The target was FliS, the flagellar secretion chaperone, from Bacillota; FliS binds flagellin before its export. The binder was an antibody Fv, and residues were numbered sequentially along each chain.

Target sequence: MLTGTPHQQNAALNQYRNTAVQTAAPEKLLLMLYDGAIRFLQQAIKAIESKKPNEAHQNIVKAQNIIVELTVTLNMDYPISHNLKSLYDFFFQHLVQANIKKDAKMIEDIVELLSDLRKTWEEAARIAKSQSHSGGAAGV

Starting design, heavy chain then light chain: VH: QVQLVQSGAEVKKPGASVKVSCKASGYGVRLRLINWVRQAPGQGLEWIGWINLLIGETKYNEKFKGRVTMTRDTSISTAYMELSRLRSDDTAVYYCATDISGFGLGLAYWGQGTLVTVSS VL: DIQMTQSPSSLSASVGDRVTITCKASQNISNFLAWFQQKPGKAPKALIYSASNLQSGVPSRFSGSGSGTDFTLTISSLQPEDFATYYCQQIKSPPFTFGQGTKLEIK

Predicted structure:
């Protein structure tokens, strides 16, 4: 993968998502998207601390693209999706302000919230896997 | 492990207001919706509404709209439910409960309940 | 509003019995249904989420089934601690209504 265009970043995100969908459960895809967003935001924090505002901007935008992807893939027929949309909208707007101010602490707040959300999804995936497995063995 | 601790019992006269608190602690509580549910003596459960603890967004059961206000203080992870213009049929145990809408676990954790008695 | 109707309203049973409680929604709620157990003087305890998924820490003798409008909670072998009131709740659309409850009594 050796293209140098701005399209490269969107292509990498699409490749990540497409690979996970074909080879992993939906919960695993979700966790990978959270991990990607967190990594970009951590890179943005480092860029701000190193006084590289253009690099910080690029990484914040990459994280925001992942948040948009999380948002647009929600099935709004499910009532739980409305709360997730509100959370994702909050994260996106908070990152707009963090990017304007180049405020690493605001980005850290979002990293912490995304990490908490990731852990909750990870635990839900573990419980669901455990319940599927217990049908054939000693019960739970 | 999530824990919800509610404020103590209240006795009120008709026409007054009551404000019940629900302090949330444990993993991930800032991301959770705090639901309020009540149960009149000898009766079933009735959903009042929810508040998003982080954002402060609310959804109310239309039955209570105009009389219920839900607020929160994010610094102490506490939700509040205020019910105004109390009537005797508002006598109930008021519960808070957690719901994380993206995770399919429903109302997994409940507070101990707060008895509100409305009598003249 | 979506009405949730439980049957029966009350039920007498013996330890070891298989017990079935039903919950009917006035419109399609897909699998957005939860089951709760409540003992006198206590807060409700979550049993089942998404119609059929067992909440963590709930004994495997409890199971849920159904989709759309008709849902069932089953206790395969009743234990002394299972005597309680049981509620279903729809979480498809607000207001998130509960069924009227089913009181399970010892015979």
């Amino acid at each position: 993968m050796l293209t140098g265009t701005p399209h490269q970043q969107n292509a990498a995100l699409n490749q990540y998502r497409n690979t996970a969908v074909q080879t992993a459960a939906p919960e695993k895809l979700l966790l990978m998207l959270y991990d990607g967003a967190i990594r970009f935001l951590q890179q943005a924090i480092k860029a701000i601390e190193s006084k590289k505002p253009n690099e910080a901007h690029q990484n914040i935008v990459k994280a925001q693209n992942i948040i948009v992807e999380l948002t647009v893939t929600l099935n709004m027929d499910y009532p739980i999706s409305h709360n997730l949309k509100s959370l994702y909208d909050f994260f996106f707007q908070h990152l707009v302000q963090a990017n304007i101010k180049k405020d690493a602490k605001m980005i850290e707040d979002i990293v912490e919230l995304l990490s908490d959300l990731r852990k909750t999804w990870e635990e839900a995936a573990r419980i669901a896997k455990s319940q599927s497995h217990s049908g054939g063995a000693a019960g739970v | 492990q999530v824990q919800l601790v509610q404020s103590g019992a209240e006795v009120k006269k008709p026409g007054a207001s009551v404000k019940v608190s629900c302090k949330a602690s444990g993993y991930g509580v800032r991301l959770r919706l705090i639901n309020w549910v009540r149960q009149a003596p000898g009766q079933g459960l009735e959903w009042i509404g929810w508040i998003n603890l982080l954002i402060g967004e609310t959804k109310y059961n239309e039955k209570f709209k105009g009389r219920v206000t839900m607020t929160r203080d994010t610094s102490i992870s506490t939700a509040y439910m205020e019910l105004s213009r109390l009537r005797s049929d508002d006598t109930a145990v008021y519960y808070c409960a957690t719901d994380i809408s993206g995770f399919g676990l429903g109302l997994a954790y409940w507070g101990q309940g707060t008895l509100v008695t409305v009598s003249s | 509003d979506i009405q949730m109707t439980q049957s029966p309203s009350s039920l007498s049973a013996s330890v070891g019995d298989r017990v079935t409680i039903t919950c009917k929604a006035s419109q399609n709620i897909s699998n957005f249904l939860a089951w709760f157990q409540q003992k006198p003087g206590k807060a409700p305890k979550a049993l089942i989420y998404s119609a059929s998924n067992l909440q963590s820490g709930v004994p495997s003798r409890f199971s849920g089934s159904g989709s759309g409008t008709d849902f069932t909670l089953t206790i395969s072998s009743l234990q002394p601690e299972d005597f309680a009131t049981y509620y279903c709740q729809q979480i498809k659309s607000p207001p998130f209504t509960f069924g009227q409850g089913t009181k399970l009594e010892i015979k």

The starting design sat mainly on target helices, with its heavy chain making most of the contacts. In the first heavy-chain loop, Tyr27 lay against target Lys119, Arg30 paired its positive charge with target Asp116 and touched Leu113, and Leu31 covered Leu87, Asp116 and Leu117. Leu33 packed against target Asn83. In the second loop, Asn52 hydrogen-bonded to Asn83 and Glu57 to Ser86, while Leu54 and Ile55 packed around Phe90. Phe103, in the third loop, rested on target Thr120, Trp121 and Ala124. The light chain worked at the edge: Phe32 packed on target Tyr78, the backbone of Leu54 hydrogen-bonded to Gln131, and the side chain of Lys92 hydrogen-bonded to the backbone of Asp77.

Structures and outcomes alike were computed from modelled interfaces, not measured at the bench, so whether any of these designs really binds is unknown. Each round was compared with the best design so far, called the reference here.

The first round changed two heavy-chain residues in neighbouring loops, R30W/I55V. In our computational screen, the pair was predicted to weaken binding, so the starting design remained the reference. Arg30 had held a salt bridge to target Asp116; Trp30 carried no charge to replace it and only grazed Leu113. Val55 kept Phe90 but lost Ser86 and Leu87. The missing charge pair probably contributed, though the two mutations were not separated.

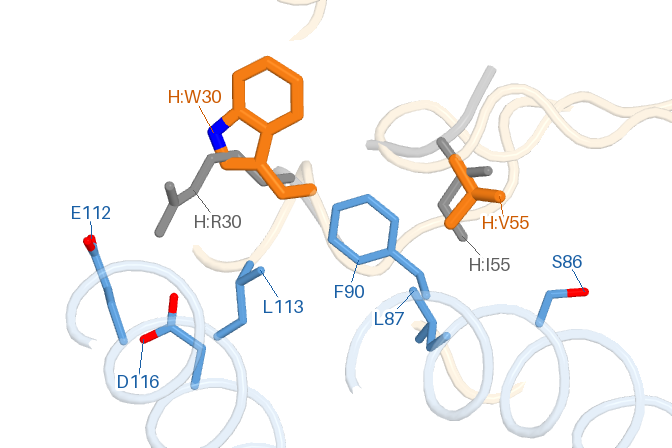
Heavy-chain R30W and I55V, with the old side chains in gray, the new ones in orange and target residues including Leu87, Phe90, Leu113 and Asp116 in blue. Dashes in these pictures mark polar contacts in a single prediction; the text goes by what most predictions agree on, which may be fewer bonds.

Next came heavy-chain G102L, in the third loop. When Leu102 was introduced, the modelled complex with the target was no different in predicted strength, and the reference stayed as it was. Gly102 had made only slight contact with target Ile80, Leu84 and Trp121. Leu102 packed on Leu117 in a shifted pose, and heavy-chain Ile100 gained Ile127, but light-chain Lys92 lost its hydrogen bond to the backbone of Asp77. The new nonpolar contacts may simply have been offset by that loss.

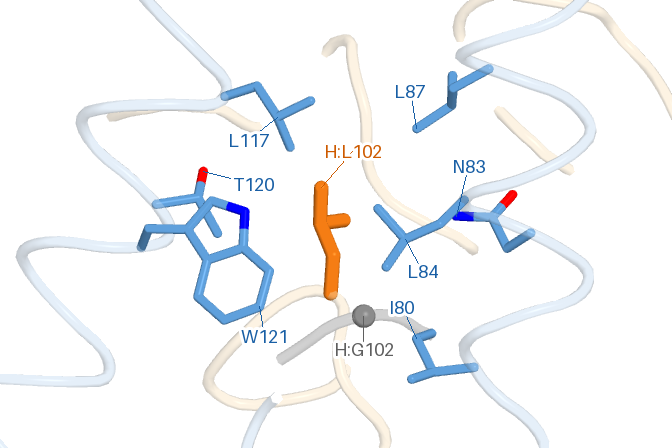
Heavy-chain G102L, drawn with target residues including Ile80, Leu84, Leu117 and Trp121.

The third round joined heavy-chain L33F/G102D with light-chain I91S. The combination: a far worse binder, by prediction, and it was set aside. In the reference, Leu33 packed on target Asn83, Gly102 lay lightly near Ile80, Leu84 and Trp121, and light-chain Ile91 just reached Pro79. The model could not place the variant reliably, so its new contacts could not be read. They therefore gave no explanation, and no single mutation could be blamed.

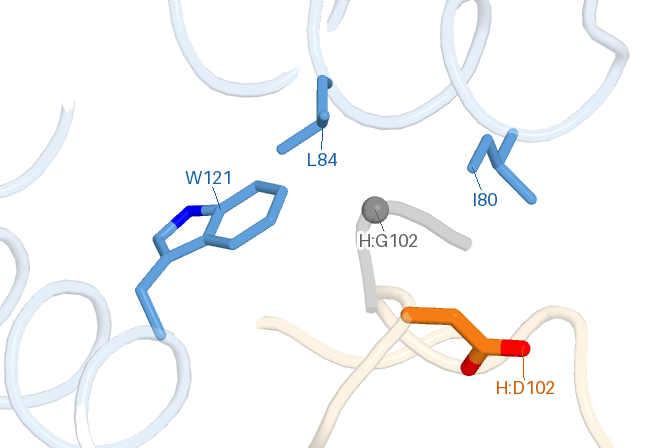
Heavy-chain G102D, with the variant laid onto the earlier design's pose beside target Ile80, Leu84 and Trp121.

Heavy-chain F103N followed. With this mutation, the binder was expected to bind the target just as strongly; the reference did not change. Phe103 had packed on target Thr120, Trp121 and Ala124, whereas the smaller, polar Asn103 kept only Trp121 and the pose shifted. The lost aromatic contacts had apparently added little to predicted binding in this pose.

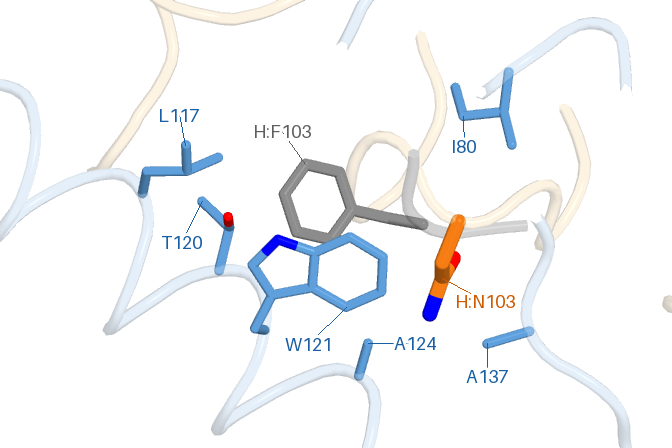
Heavy-chain F103N, drawn with target residues including Thr120, Trp121 and Ala124.

Three heavy-chain mutations were then made together, G28A/L33I/N52Q. What they did, basically, was boost predicted binding, and the triple variant became the new reference. Ala28 came within slight reach of target Asp116 and Thr120, where Gly28 had made no steady contact. Ile33 still packed on Asn83. Gln52 gave up the hydrogen bond that Asn52 had made to Asn83, touching it and Leu87 only lightly. The pose shifted, and Phe103 gained Leu84. These contacts did not show which mutation helped, and the lost hydrogen bond was evidently not decisive in this combination.

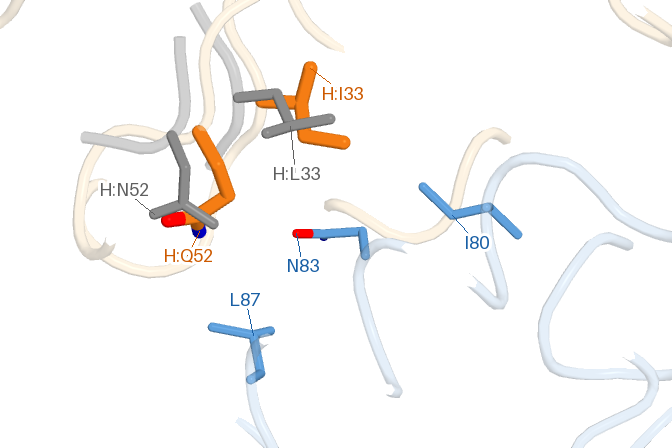
Heavy-chain L33I and N52Q, drawn with target Ile80, Asn83 and Leu87.

Light-chain F32W tested the edge of the interface from this new reference. The variant's predicted affinity for the target was maintained, and the mutation was not carried forward. Phe32 had packed on target Val21 and Tyr78; Trp32 packed on Tyr78 and Pro79, while Lys92 lost its hydrogen bond to the backbone of Asp77. One aromatic side chain had replaced another, which may be why so little changed overall.

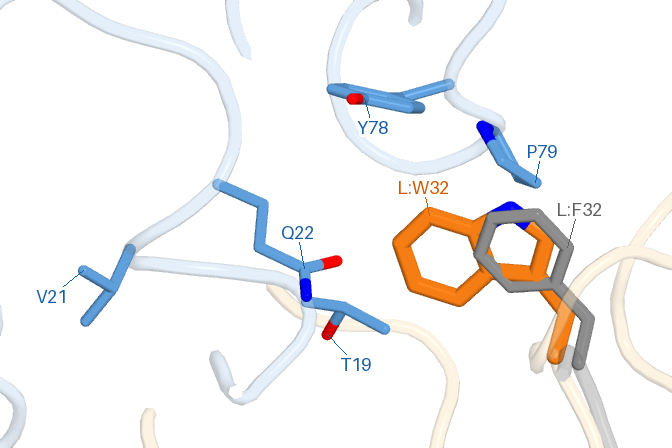
Light-chain F32W, drawn with target residues including Val21, Tyr78 and Pro79.

Heavy-chain S101L returned to the third loop. In our computational screen, this single mutation was predicted to strengthen binding, and it was carried forward. Ser101 had only brushed target Thr120; Leu101 packed on both Thr120 and Leu117. Nearby, Phe103 moved off Leu84 and Leu117 and gained Ala124. A larger, nonpolar side chain probably suited this surface better than a small polar one.

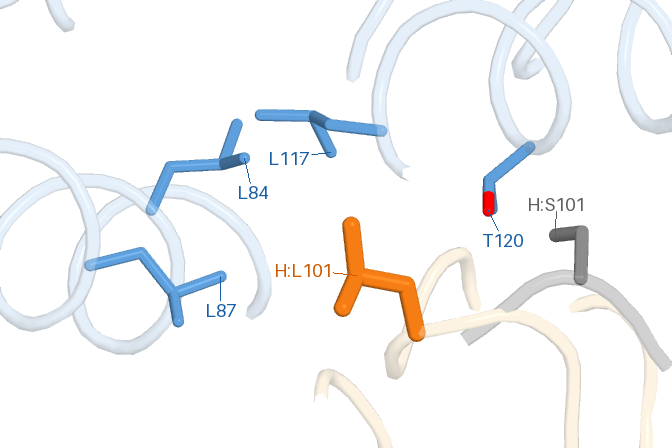
Heavy-chain S101L, with the old binder laid onto the new pose beside target Leu84, Leu87, Leu117 and Thr120.

The neighbouring residue was changed next, by heavy-chain G102P. When Pro102 was introduced, the complex with the target was predicted to be tighter, and the variant became the reference. Gly102 had barely met target Ile80, whereas Pro102 packed on Thr120. The pose shifted: Tyr27 gained a hydrogen bond to Thr120, Leu31 gained Leu113, and the backbone of Phe103 hydrogen-bonded to Asn83, though Phe103 lost Ala124. The gain probably came from this wider rearrangement as well as from Pro102 itself.

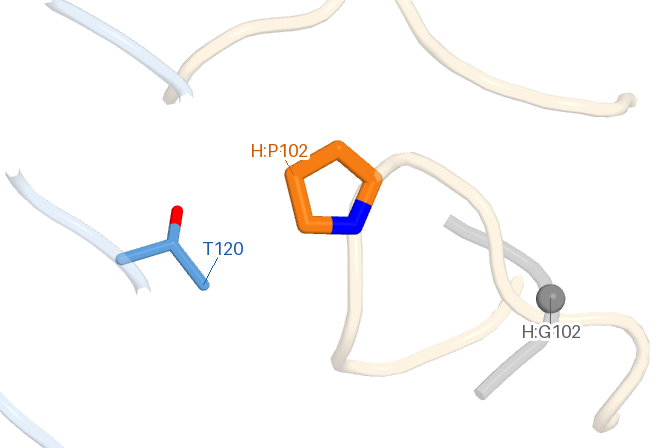
Heavy-chain G102P, with the old binder laid onto the new pose beside target Thr120.

Heavy-chain Y27F/L31K altered two residues of the first loop. The pair: a far worse binder, according to the prediction, so the reference was kept. Tyr27 had used its side chain to hydrogen-bond to Thr120 and to the backbone of Asp116 and Thr120, while also packing on Lys119. Phe27, with no hydroxyl group, packed on Glu123 instead. Leu31 had covered target Leu87, Leu113 and Leu117; Lys31 kept Leu117 and met Asp116. Arg30 also lost its salt bridge to Asp109 and its contact with Leu113. Losing polar bonds at one position and nonpolar cover at the other probably hurt, but their shares could not be told apart.

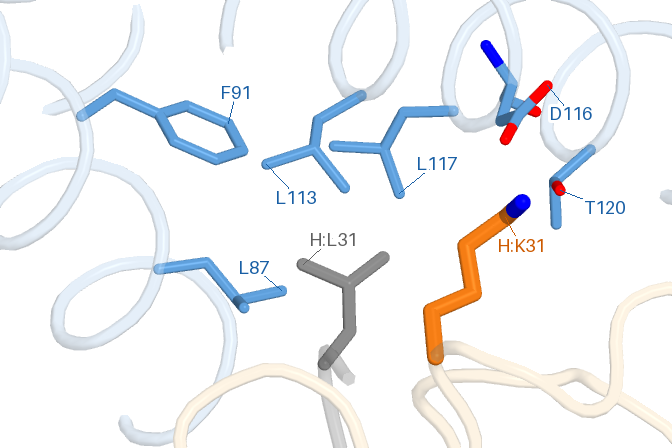
Heavy-chain L31K, drawn with target residues including Leu87, Leu113, Asp116 and Leu117.

Heavy-chain F103S revisited the tip of the third loop. With Ser103, the binder was expected to bind the target just as strongly, and the reference stood. Phe103 had packed on target Ile80, Leu84, Leu117 and Trp121, and its backbone had hydrogen-bonded to Asn83. Ser103 lost the packing but kept the backbone bond, in a shifted pose. As with Asn103 earlier, removing the aromatic ring seemed to cost little.

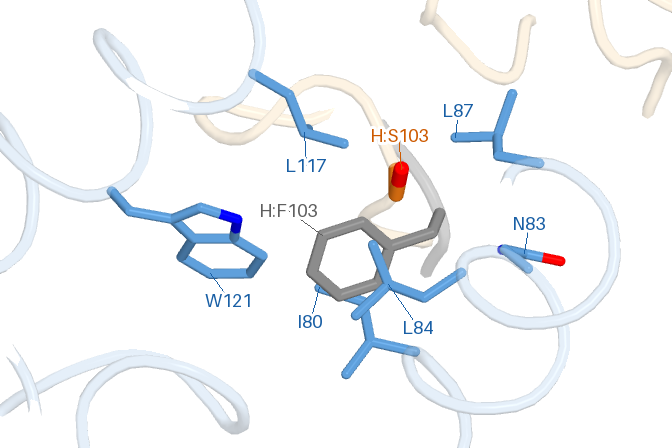
Heavy-chain F103S, drawn with target residues including Ile80, Asn83, Leu84 and Trp121.

The next mutation was heavy-chain L105Y, farther along the same loop. What it did, basically, was leave predicted binding as it was, so Leu105 was retained. Leu105 had packed on target Pro79. Tyr105 kept that contact, added Ile80 and Asn83, and hydrogen-bonded through its side chain to the backbone of Asn83. The pose shifted, but the contacts did not explain why these additions brought no predicted gain.

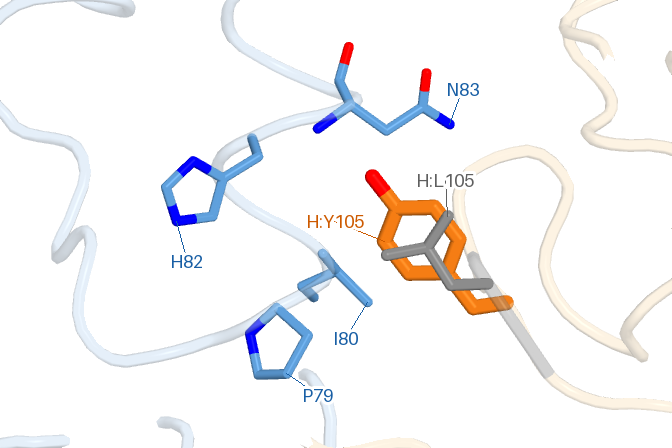
Heavy-chain L105Y, drawn with target Pro79, Ile80, His82 and Asn83.

Heavy-chain I55T put a more polar side chain in the second loop. The variant's predicted affinity for the target was maintained, and Ile55 stayed in the reference. Ile55 had packed on target Ser86, Leu87 and Phe90; Thr55 kept only Phe90. In the shifted pose, light-chain Tyr49 gained a hydrogen bond to Gln131, which may have made up for the lost packing.

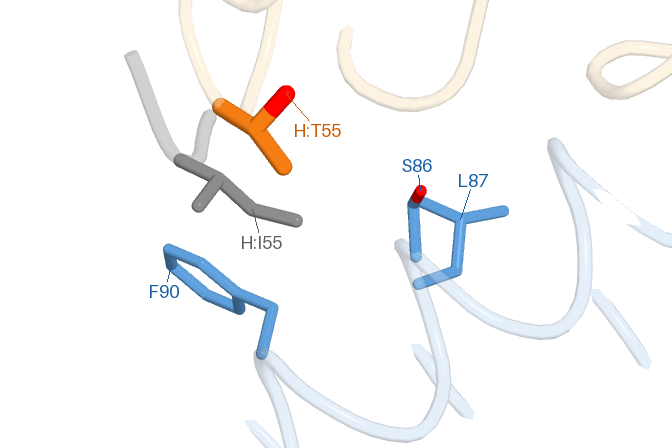
Heavy-chain I55T, drawn with target Ser86, Leu87 and Phe90.

Heavy-chain F103P was then combined with light-chain Y49R. In our computational screen, the pair was predicted to strengthen binding, and both mutations were carried forward. Pro103 packed on target Ile80, Leu84, Leu87 and Leu117, giving up Trp121 and the backbone hydrogen bond to Asn83. Arg49 lay only lightly near Val21, Gln22 and Ile127, where Tyr49 had no steady contact. Elsewhere, Trp50 gained Asn83, Leu101 gained Glu123, and the backbone of Pro102 hydrogen-bonded to Thr120. Tyr27 lost its bonds to Thr120, and Ile55 lost Leu87. The compact, nonpolar proline appeared to suit its leucine-rich surroundings, but its share of the gain was not isolated from that of Arg49.

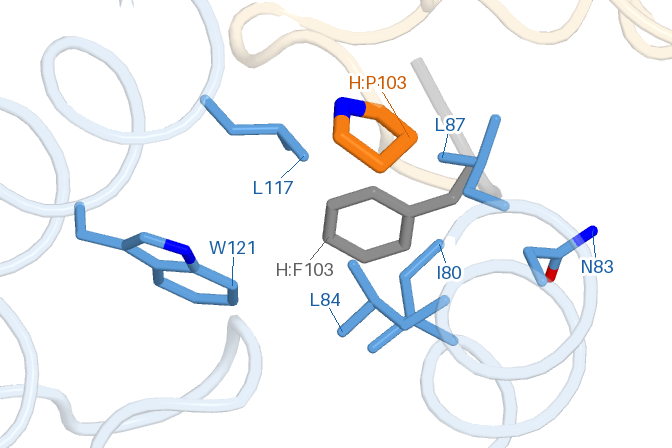
Heavy-chain F103P, drawn with target residues including Ile80, Leu84, Leu87 and Leu117.

Heavy-chain L31Y tested the first loop again, this time alone. When Tyr31 was introduced, the complex with the target was predicted to be far weaker, and the mutation was rejected. Tyr31 still packed on the same target residues as Leu31: Leu87, Leu113, Asp116 and Leu117. Around it, however, Ala28 lost Asp116, Arg30 lost its salt bridge to Asp109, and Trp50 lost Asn83. Ile55 gained Leu87, and the backbone of Pro103 gained a hydrogen bond to Asn83. The larger side chain probably disturbed its neighbours more than it helped locally.

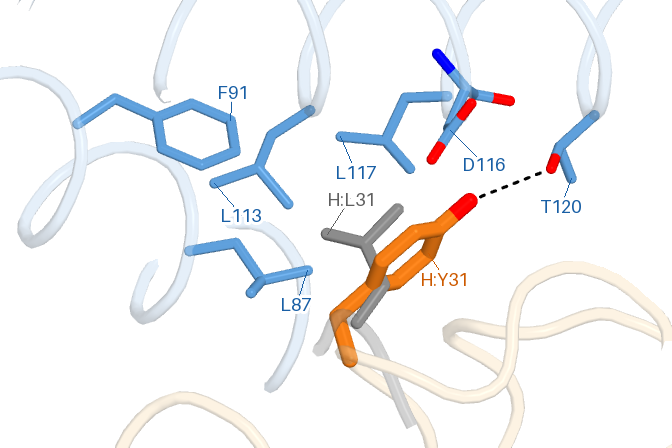
Heavy-chain L31Y, drawn with target residues including Leu87, Leu113, Asp116 and Leu117.

Heavy-chain P103L exchanged one nonpolar residue for another. Leu103: a far worse binder, again by prediction, and Pro103 was kept. Pro103 had packed on target Ile80, Leu84, Leu87 and Leu117; Leu103 held only Leu84 and Leu87. The backbone of Pro102 lost its hydrogen bond to Thr120, and Leu105 lost Ile80. Nonpolar character alone was evidently not enough here, and the larger, differently shaped leucine probably fitted less well.

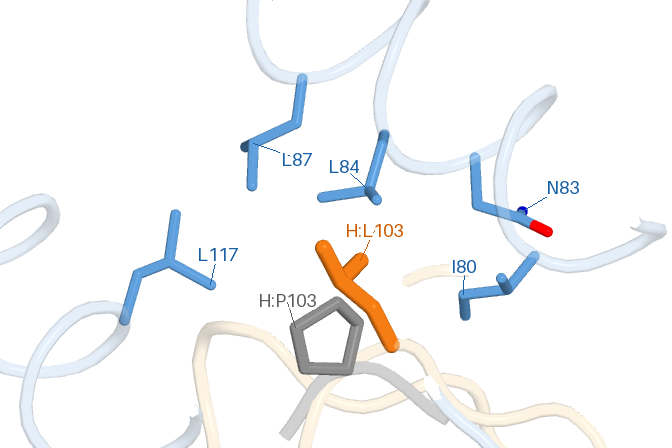
Heavy-chain P103L, drawn with target residues including Ile80, Leu84, Leu87 and Leu117.

The best design overall was therefore the one carrying heavy-chain G28A/L33I/N52Q/S101L/G102P/F103P and light-chain Y49R, predicted to bind far more strongly than the starting design.

Final design, heavy chain then light chain: VH: QVQLVQSGAEVKKPGASVKVSCKASGYAVRLRIINWVRQAPGQGLEWIGWIQLLIGETKYNEKFKGRVTMTRDTSISTAYMELSRLRSDDTAVYYCATDILPPGLGLAYWGQGTLVTVSS VL: DIQMTQSPSSLSASVGDRVTITCKASQNISNFLAWFQQKPGKAPKALIRSASNLQSGVPSRFSGSGSGTDFTLTISSLQPEDFATYYCQQIKSPPFTFGQGTKLEIK

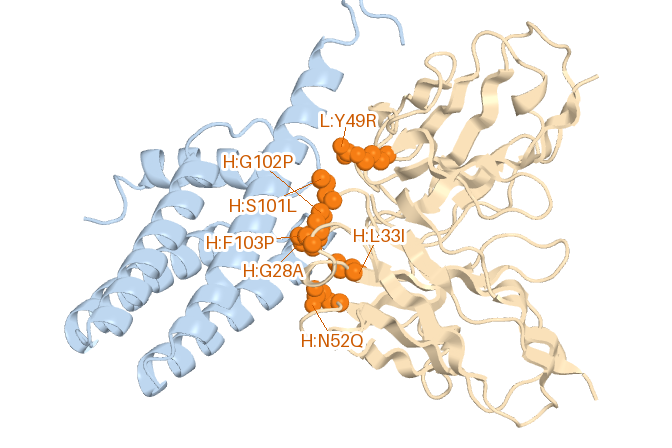
The whole final complex, with the target in pale blue, the binder in pale orange and the side chains that differ from the start shown as orange spheres.

For this target, the predictions favored a heavy chain that combined nonpolar packing with a few well-placed polar contacts. Leu31 was the clearest position to leave alone: it covered target Leu87, Leu113 and Leu117, and tyrosine there was predicted to be far worse even by itself. Arg30 belonged beside the acidic residues Asp109, Glu112 and Asp116. Its salt bridges were missing from several weakened variants, although it was never mutated alone. Tyr27 offered both packing and hydrogen bonding, but the case for its hydroxyl group rested on a paired change.

In the third loop, the predictions favored leucine at 101 and proline at 102, each supported by a single mutation. Leucine at 102 had brought no gain in an earlier background, so filling space there was not sufficient. At 103, proline was the best choice seen, though it arrived with Arg49; asparagine and serine were tolerated in place of phenylalanine, while leucine in place of proline was strongly disfavored. Leu105 already sufficed, since tyrosine added contacts without predicted benefit.

Isoleucine at 33 remained compatible with packing on target Asn83, but its own effect, like those of Ala28 and Gln52, was never isolated. Ile55 tolerated threonine, and light-chain Phe32 tolerated tryptophan, so neither position demanded one exact side chain. The main things to avoid were disturbing Leu31, giving up the positive charge at Arg30, and assuming that a bigger side chain or an extra contact would improve predicted binding.